# Swapping side chains on a minibinder for a Mitsuokella stress protein

The target, an Asp23/Gls24 family envelope stress response protein from Mitsuokella, or possibly one domain of it: MDAIRDLVNRTVGLIGGVRDTKSHITMQKAKDGAAISVSLRLIIGQEKNVAALSETVSARVREQLAQTLGLTDVPIYVKIVGITDAAPIRKHRVV

The starting 65-residue minibinder: NNNGKELRRYTWKAEANLYQRKGGVLVVRPLYIELDLFFDSEEKFERFRKRVEKEAEELKARYQQ

A model of the two together, with the target as the first chain:
Amino acid sequence: MDAIRDLVNRTVGLIGGVRDTKSHITMQKAKDGAAISVSLRLIIGQEKNVAALSETVSARVREQLAQTLGLTDVPIYVKIVGITDAAPIRKHRVV
Amino acid sequence: NNNGKELRRYTWKAEANLYQRKGGVLVVRPLYIELDLFFDSEEKFERFRKRVEKEAEELKARYQQ
């Protein structure tokens, strides 16, 4: 549980446009093993494309769970709980 | 925050299936998006939600083919 949460938090923390994240890992018994799902609560930059950012977050987390922990078929749920105008400094925004 | 105006909580959920061709196989990548946000009016939330819906439709269109 802690290893999964740590990996997810590190993965999402590297994605531009994500100002804050909190992850919850749910584990349930399934017919042939444990079922895991990941729920992410995000605070994002005001000018970000929400659908594209959510897709990027979901894809990166899915990839890392599979590559690092061998966990496949993990549903990733992305919830936007805040929008902030304190965006990170980037060349496209500053220049 | 709008100068002490009443903020109300609005929620919305959507699921999009993104179809991606990999090595001749069509792969489905589900995308689950939720909004759980505070706005001072339903109209402001509706504008934001509609923007996100448009973004999601554009993303789906980029994956279809």

The site on the target comprises a helix (Val50 to Arg62), the loop before it, and a stretch of mostly strand from Pro75 to Ile83. The binder lays its second strand alongside that target strand, while its helix meets the target's helix and loop.

All structures and binding outcomes here come from computation, not measurement. Each mutant makes one or more swaps in the incumbent, the best binder so far, and is compared with it.

## Arg29→Glu

Q: What does reversing a charge on the binder's second strand do?

A: Predicted binding is unchanged. Arg29 sits near the like-charged target Arg62, and Glu29 turns that encounter into a salt bridge. The tidier electrostatics bring no evident benefit, and the starting design stays.

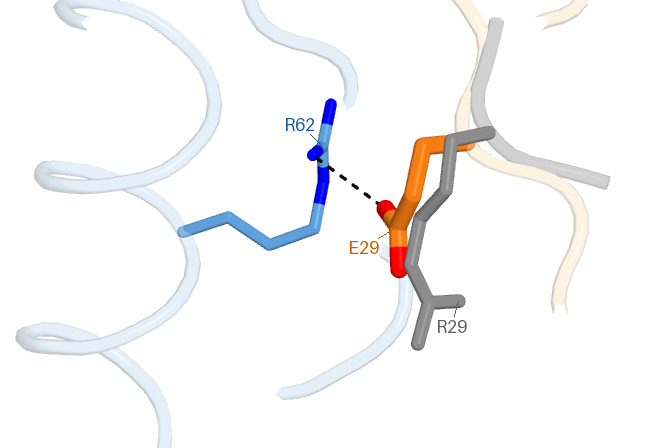
Arg29→Glu beside target Arg62, with the old side chain gray, the new one orange and target residues blue. Each close-up shows one of several predicted models, with close polar atoms joined by dashes; only those that persist from model to model count as bonds in the text.

## Asn1→Met + Arg9→Lys + Glu55→Gln

Q: What about swaps at the binder's N-terminus, first strand and helix?

A: Predicted binding holds level, so none is kept. Positions 1 and 9 make no lasting target contact. Like the binder's Glu55, Gln55 rests on target Asn49 and hydrogen-bonds to the backbone of target Val50 and Ala51; it also reaches the backbone of target Lys48.

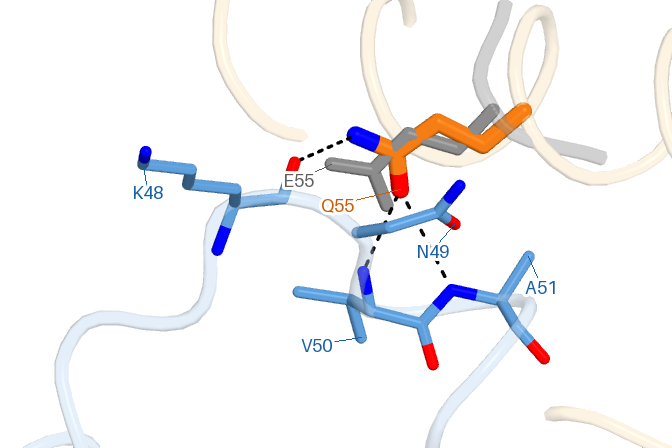
Glu55→Gln with target Lys48, Asn49, Val50 and Ala51.

## Leu37→Phe

Q: How does a ring fare late in the second strand?

A: It brings a predicted loss. Phe37 touches the same target stretch as leucine, Ile80 through Ile83, so the contacts don't explain it. The rigid ring may simply fit less well.

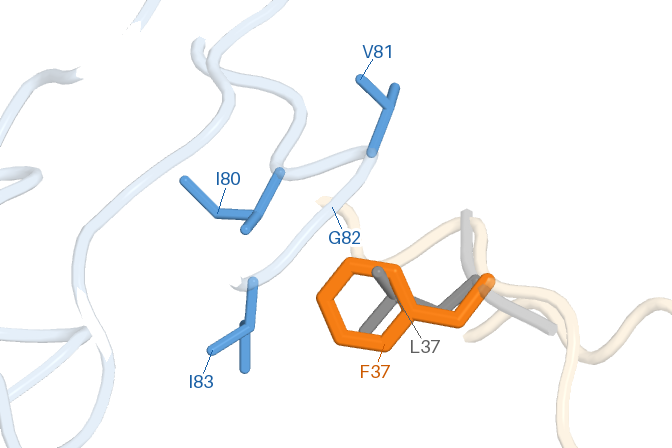
Leu37→Phe against target Ile80 through Ile83.

## Glu34→Pro + Glu55→Asp

Q: What follows from a strand proline and a shorter acid in the helix?

A: Predicted binding is much weaker, with no reliable model of the complex. The binder's Glu34 forms backbone hydrogen bonds with target Val78 and Ile80. Proline lacks the amide hydrogen for such pairing, and Asp55 may fall short of the target backbone. Either could be responsible.

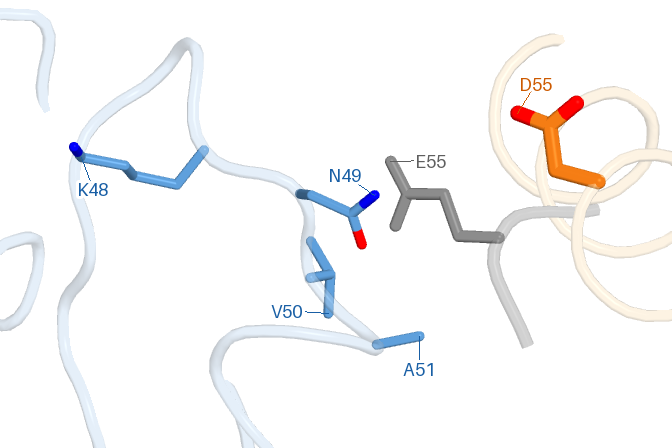
Glu55→Asp overlaid on the earlier design's pose, near target Lys48 through Ala51.

## Arg51→Tyr + Glu55→Pro

Q: What happens with both swaps in the binder's helix?

A: The predicted loss is large, and the binder's placement becomes uncertain. Both original side chains hydrogen-bond to the target backbone, Arg51 at target Lys48. Proline could also distort the helix, though its effect can't be separated from tyrosine's.

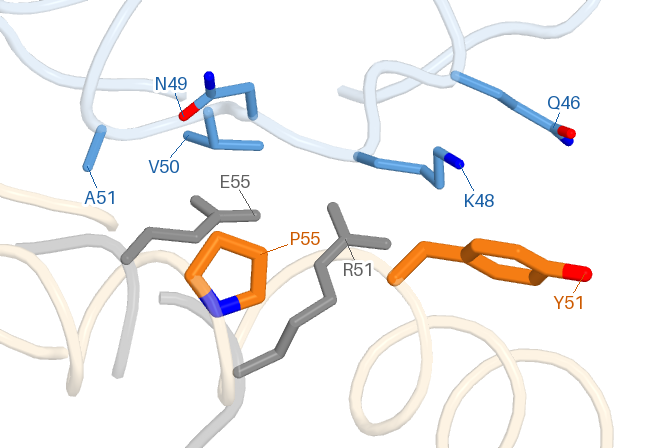
Arg51→Tyr + Glu55→Pro near target Gln46 and Lys48 through Ala51.

## Leu31→Ile + Tyr32→Gly + Glu34→Phe

Q: What comes of reworking the middle of the second strand?

A: Predicted binding is reduced. Ile31 only grazes target Glu55, where leucine packed against it and target Ser54. Gly32 gives up contact with target Tyr77, Phe34 cannot form a salt bridge with target Lys79, and backbone pairing with target Val78 disappears. The strand appears to loosen.

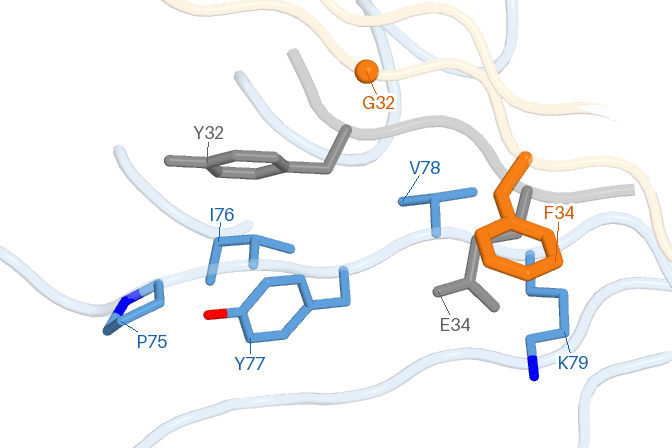
Tyr32→Gly + Glu34→Phe alongside target Pro75 through Lys79.

## Leu35→Arg

Q: And a positive charge at strand position 35?

A: Predicted binding drops sharply, and no trustworthy pose emerges. Leu35 lies against target Ile80, a greasy neighbor that probably offers nothing to compensate a buried charge.

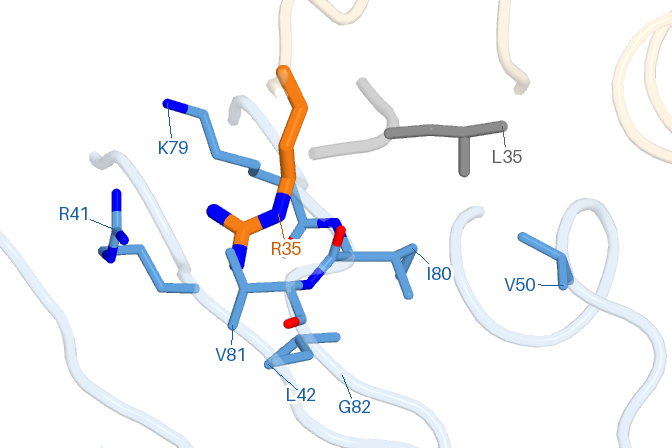
Leu35→Arg overlaid on the earlier design's pose, near target Val50 and Lys79 through Gly82.

## Ile33→Thr

Q: What does a smaller, still branched residue do on this strand?

A: It causes a large predicted loss, leaving the docking unresolved. Ile33 packs against Ala51 and Ser54 on the target helix. Threonine suits strands too, so the likely cost is lost hydrophobic bulk.

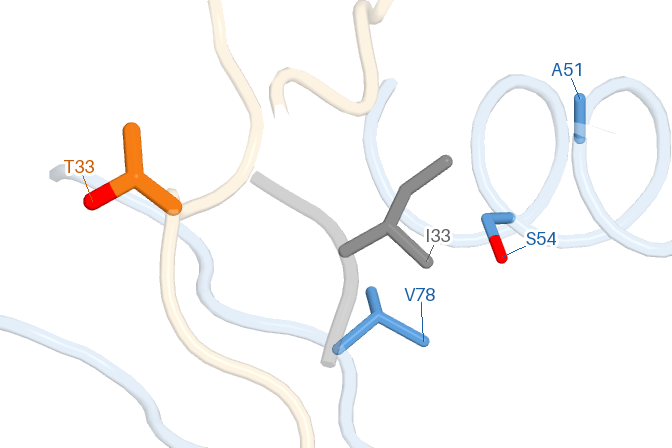
Ile33→Thr overlaid on the earlier design's pose, with target Ala51, Ser54 and Val78.

## Ile33→Arg + Tyr63→Glu

Q: How do new charges on the strand and late in the helix fare?

A: Predicted binding is far weaker, again without a dependable pose. Arg33 puts charge at a packing position, while Glu63 replaces a tyrosine that hydrogen-bonds to target Glu55 with an acid that could repel it. Both are plausible causes.

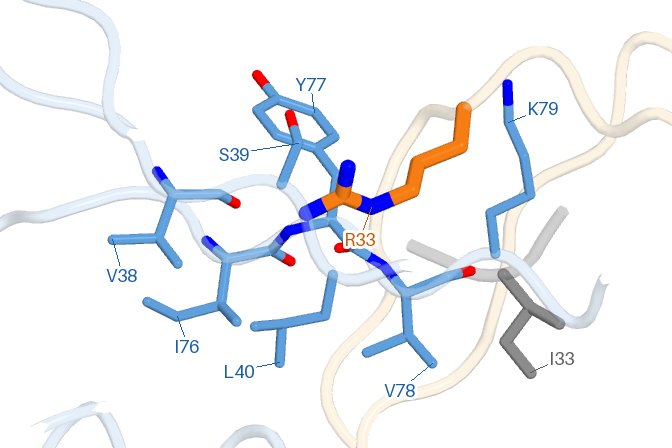
Ile33→Arg overlaid on the earlier design's pose, near target Val38 through Leu40 and Ile76 through Lys79.

## Pro30→Lys + Phe48→Leu + Glu55→Gln

Q: What does one strand swap plus two helix swaps give?

A: A predicted gain, making this the incumbent. Pro30 only brushed target Arg62, whereas Lys30 makes a backbone hydrogen bond to it. Leu48 keeps target Ile83 but lets go of target Val50. Gln55 again reaches the backbone of target Lys48, and the binder's Arg51 adds that of target Glu47. Gln55 brought no gain in its earlier combination, so the other swaps may matter, but none is isolated.

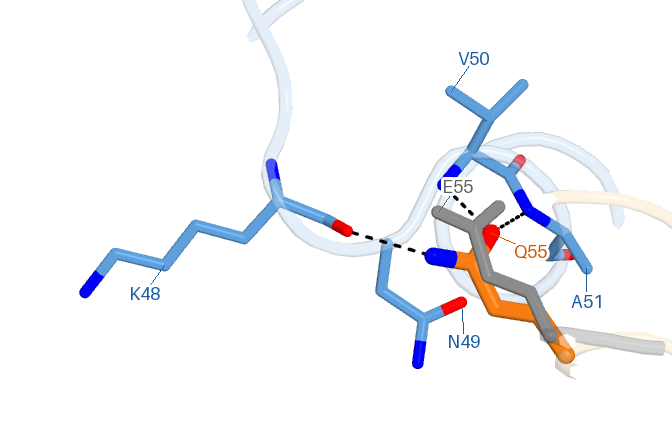
Glu55→Gln with target Lys48 through Ala51.

## Glu6→Lys + Arg9→Lys + Asp36→Glu

Q: What about lysines in the early loop and first strand, plus a longer acid on the second?

A: Predicted binding stays about the same, and the incumbent stands. Neither lysine steadily touches the target. Glu36 keeps aspartate's salt bridge to target Lys79 and adds target Arg41, while the binder's Arg29 and Arg51 each shed a contact.

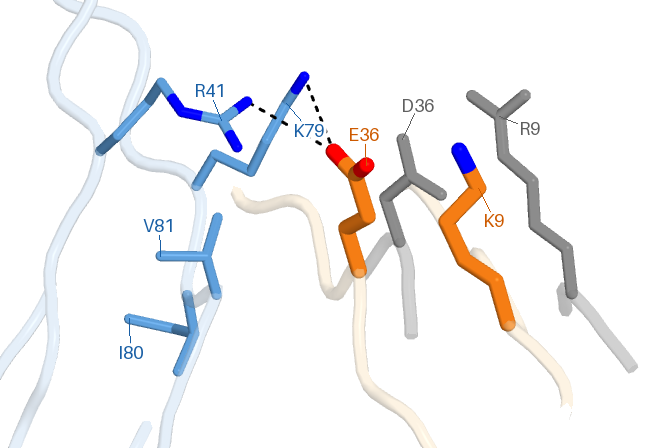
Arg9→Lys + Asp36→Glu with target Arg41 and Lys79 through Val81.

## Lys30→Tyr + Leu37→Met + Gln55→Arg

Q: What if both ends of the second strand change along with the helix?

A: Predicted binding is greatly reduced, and the pose shifts. Tyr30 trades the bond to target Arg62 for packing on target Tyr77, while Met37 keeps leucine's partners. Arg55 pairs with target Glu55 but abandons glutamine's hydrogen bonds to the target backbone, which may have held the helix in place.

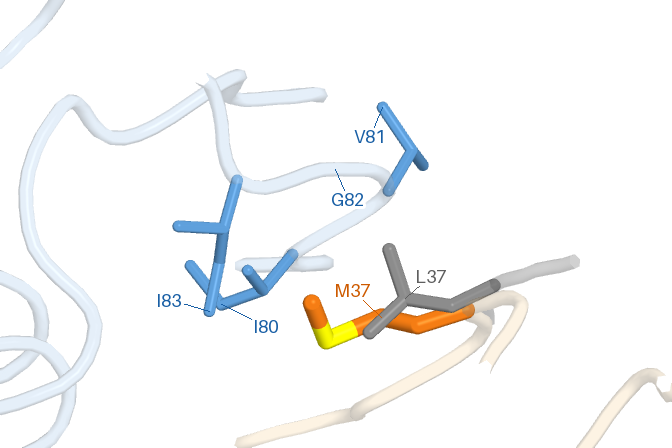
Leu37→Met against target Ile80 through Ile83.

## Arg29→Lys + Tyr32→Ile + Asp36→Ser

Q: How do smaller side chains along the second strand perform?

A: Predicted binding is weaker. Lys29 loses the salt bridge that Arg29 now makes with target Glu55, and Ser36 loses the one to target Lys79. Ile32 still touches target Tyr77, but its backbone no longer pairs with target Val78. These losses may add up.

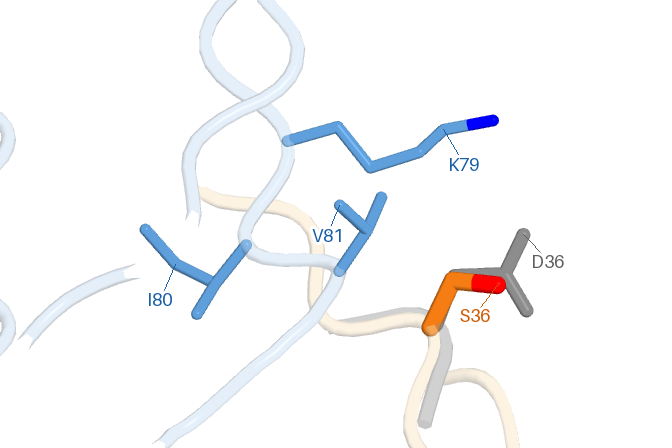
Asp36→Ser beside target Lys79, Ile80 and Val81.

## Leu31→Trp

Q: What does the largest side chain do at strand position 31?

A: Predicted binding is improved, and Trp31 joins the incumbent. Leucine here touches only target Glu55; tryptophan spreads across target Ala51, Ser54 and Glu55 and hydrogen-bonds to the serine. Covering more helix apparently outweighs a lost backbone bond between binder Tyr32 and target Val78.

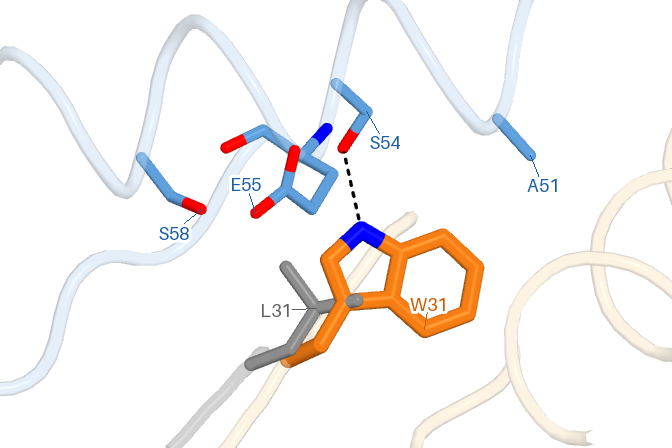
Leu31→Trp against target Ala51, Ser54, Glu55 and Ser58.

## Trp31→Leu + Leu37→Met + Phe39→Ser

Q: What happens when leucine returns alongside two more strand swaps?

A: The result is a large predicted loss. Leu31 retreats to target Glu55, undoing the previous gain, and Met37 loses target Ile80. Position 39 has no stable target contact either way, though its ring might support the binder's own fold.

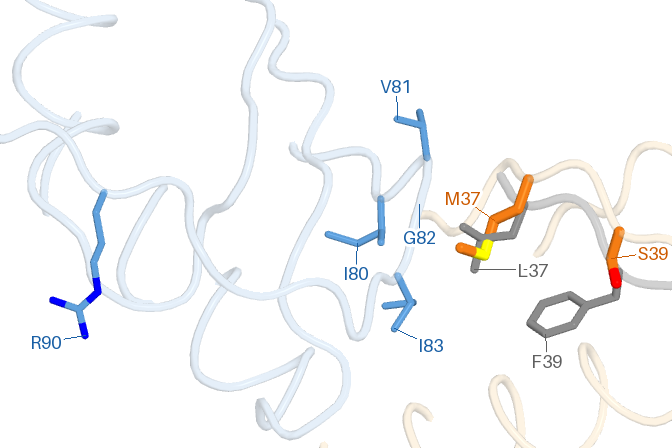
Leu37→Met + Phe39→Ser with target Ile80 through Ile83 and Arg90.

## Asp36→Glu

Q: What does this longer strand acid do by itself?

A: Predicted binding is essentially unchanged, so Asp36 stays. Glu36 again bridges to target Arg41 as well as Lys79. Surface salt bridges often add little, perhaps because water already satisfies the charges.

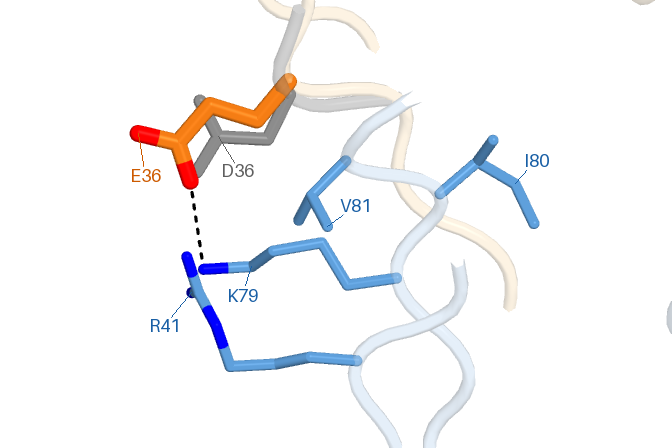
Asp36→Glu with target Arg41 and Lys79 through Val81.

## Ile33→Phe + Glu34→Thr

Q: How do a ring and a threonine fare side by side on the strand?

A: Predicted binding is stronger, and both enter the incumbent. Phe33 keeps target Ser54 and Ile80 and extends to target Val50. Thr34 preserves backbone pairing with target Val78 and Ile80, and binder Tyr32 regains its bond to Val78. Fuller packing and threonine's strand preference could each contribute.

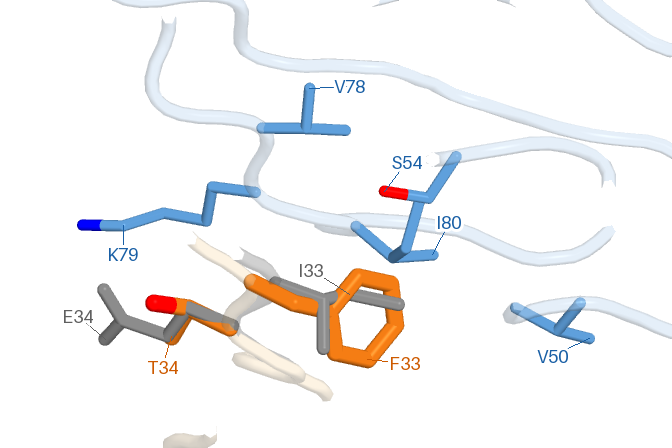
Ile33→Phe + Glu34→Thr with target Val50, Ser54 and Val78 through Ile80.

## Arg29→Lys + Phe33→Ile + Tyr63→Arg

Q: What about restoring isoleucine while changing strand position 29 and helix position 63?

A: Predicted binding falls steeply, and the swaps are dropped. Ile33 keeps target Ser54 but loses target Val50 and Ile80. The salt bridge to target Glu55 passes from position 29 to Arg63, replacing tyrosine's packing. Thinner packing is a plausible cause, though no swap is isolated.

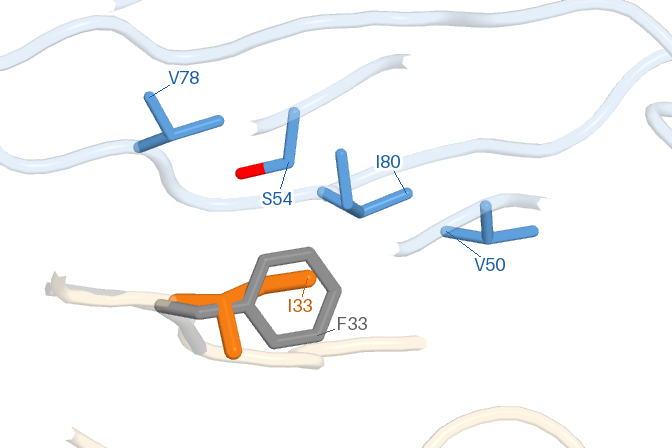
Phe33→Ile with target Val50, Ser54, Val78 and Ile80.

## The resulting design

The best design carries Pro30→Lys + Leu31→Trp + Ile33→Phe + Glu34→Thr + Phe48→Leu + Glu55→Gln. Its predicted binding is far stronger than the start's, and its interface is modelled with confidence.

Its sequence: NNNGKELRRYTWKAEANLYQRKGGVLVVRKWYFTLDLFFDSEEKFERLRKRVEKQAEELKARYQQ

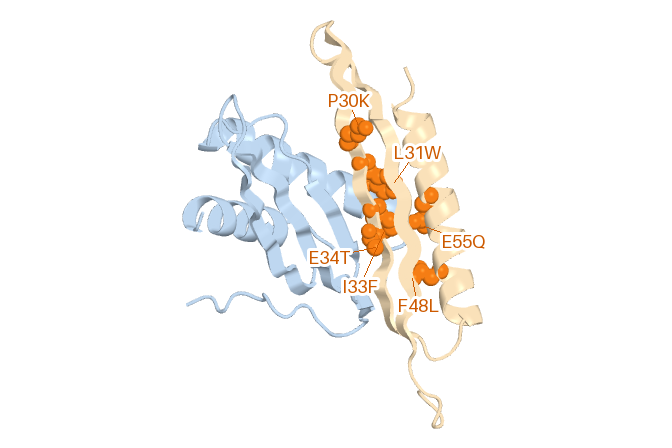
The final complex, with the target pale blue, the binder pale orange and side chains that differ from the start as orange spheres.

## What this target wants

The predictions favor a binder strand whose backbone, at positions 32, 34 and 36, pairs with target Val78 and Ile80. Between and beside these they favor hydrophobic side chains: tryptophan at 31 against the target helix, phenylalanine at 33 (gained together with Thr34) reaching target Val50 and Ile80, and leucines at 35 and 37 along the target strand.

On the binder's helix, the favored designs keep Arg51 and Gln55 hydrogen-bonded to the target backbone between Glu47 and Ala51, and Tyr63 against target Glu55. Either acid serves at binder position 36, and extra salt bridges at 29 or 36 bring no predicted gain.

The predictions argue against threonine at binder position 33, arginine at 35 and phenylalanine at 37. Proline at 34 or 55, arginine at 33 or 55, methionine at 37 and a charge at 63 also look risky, though each appears only in combination with other swaps.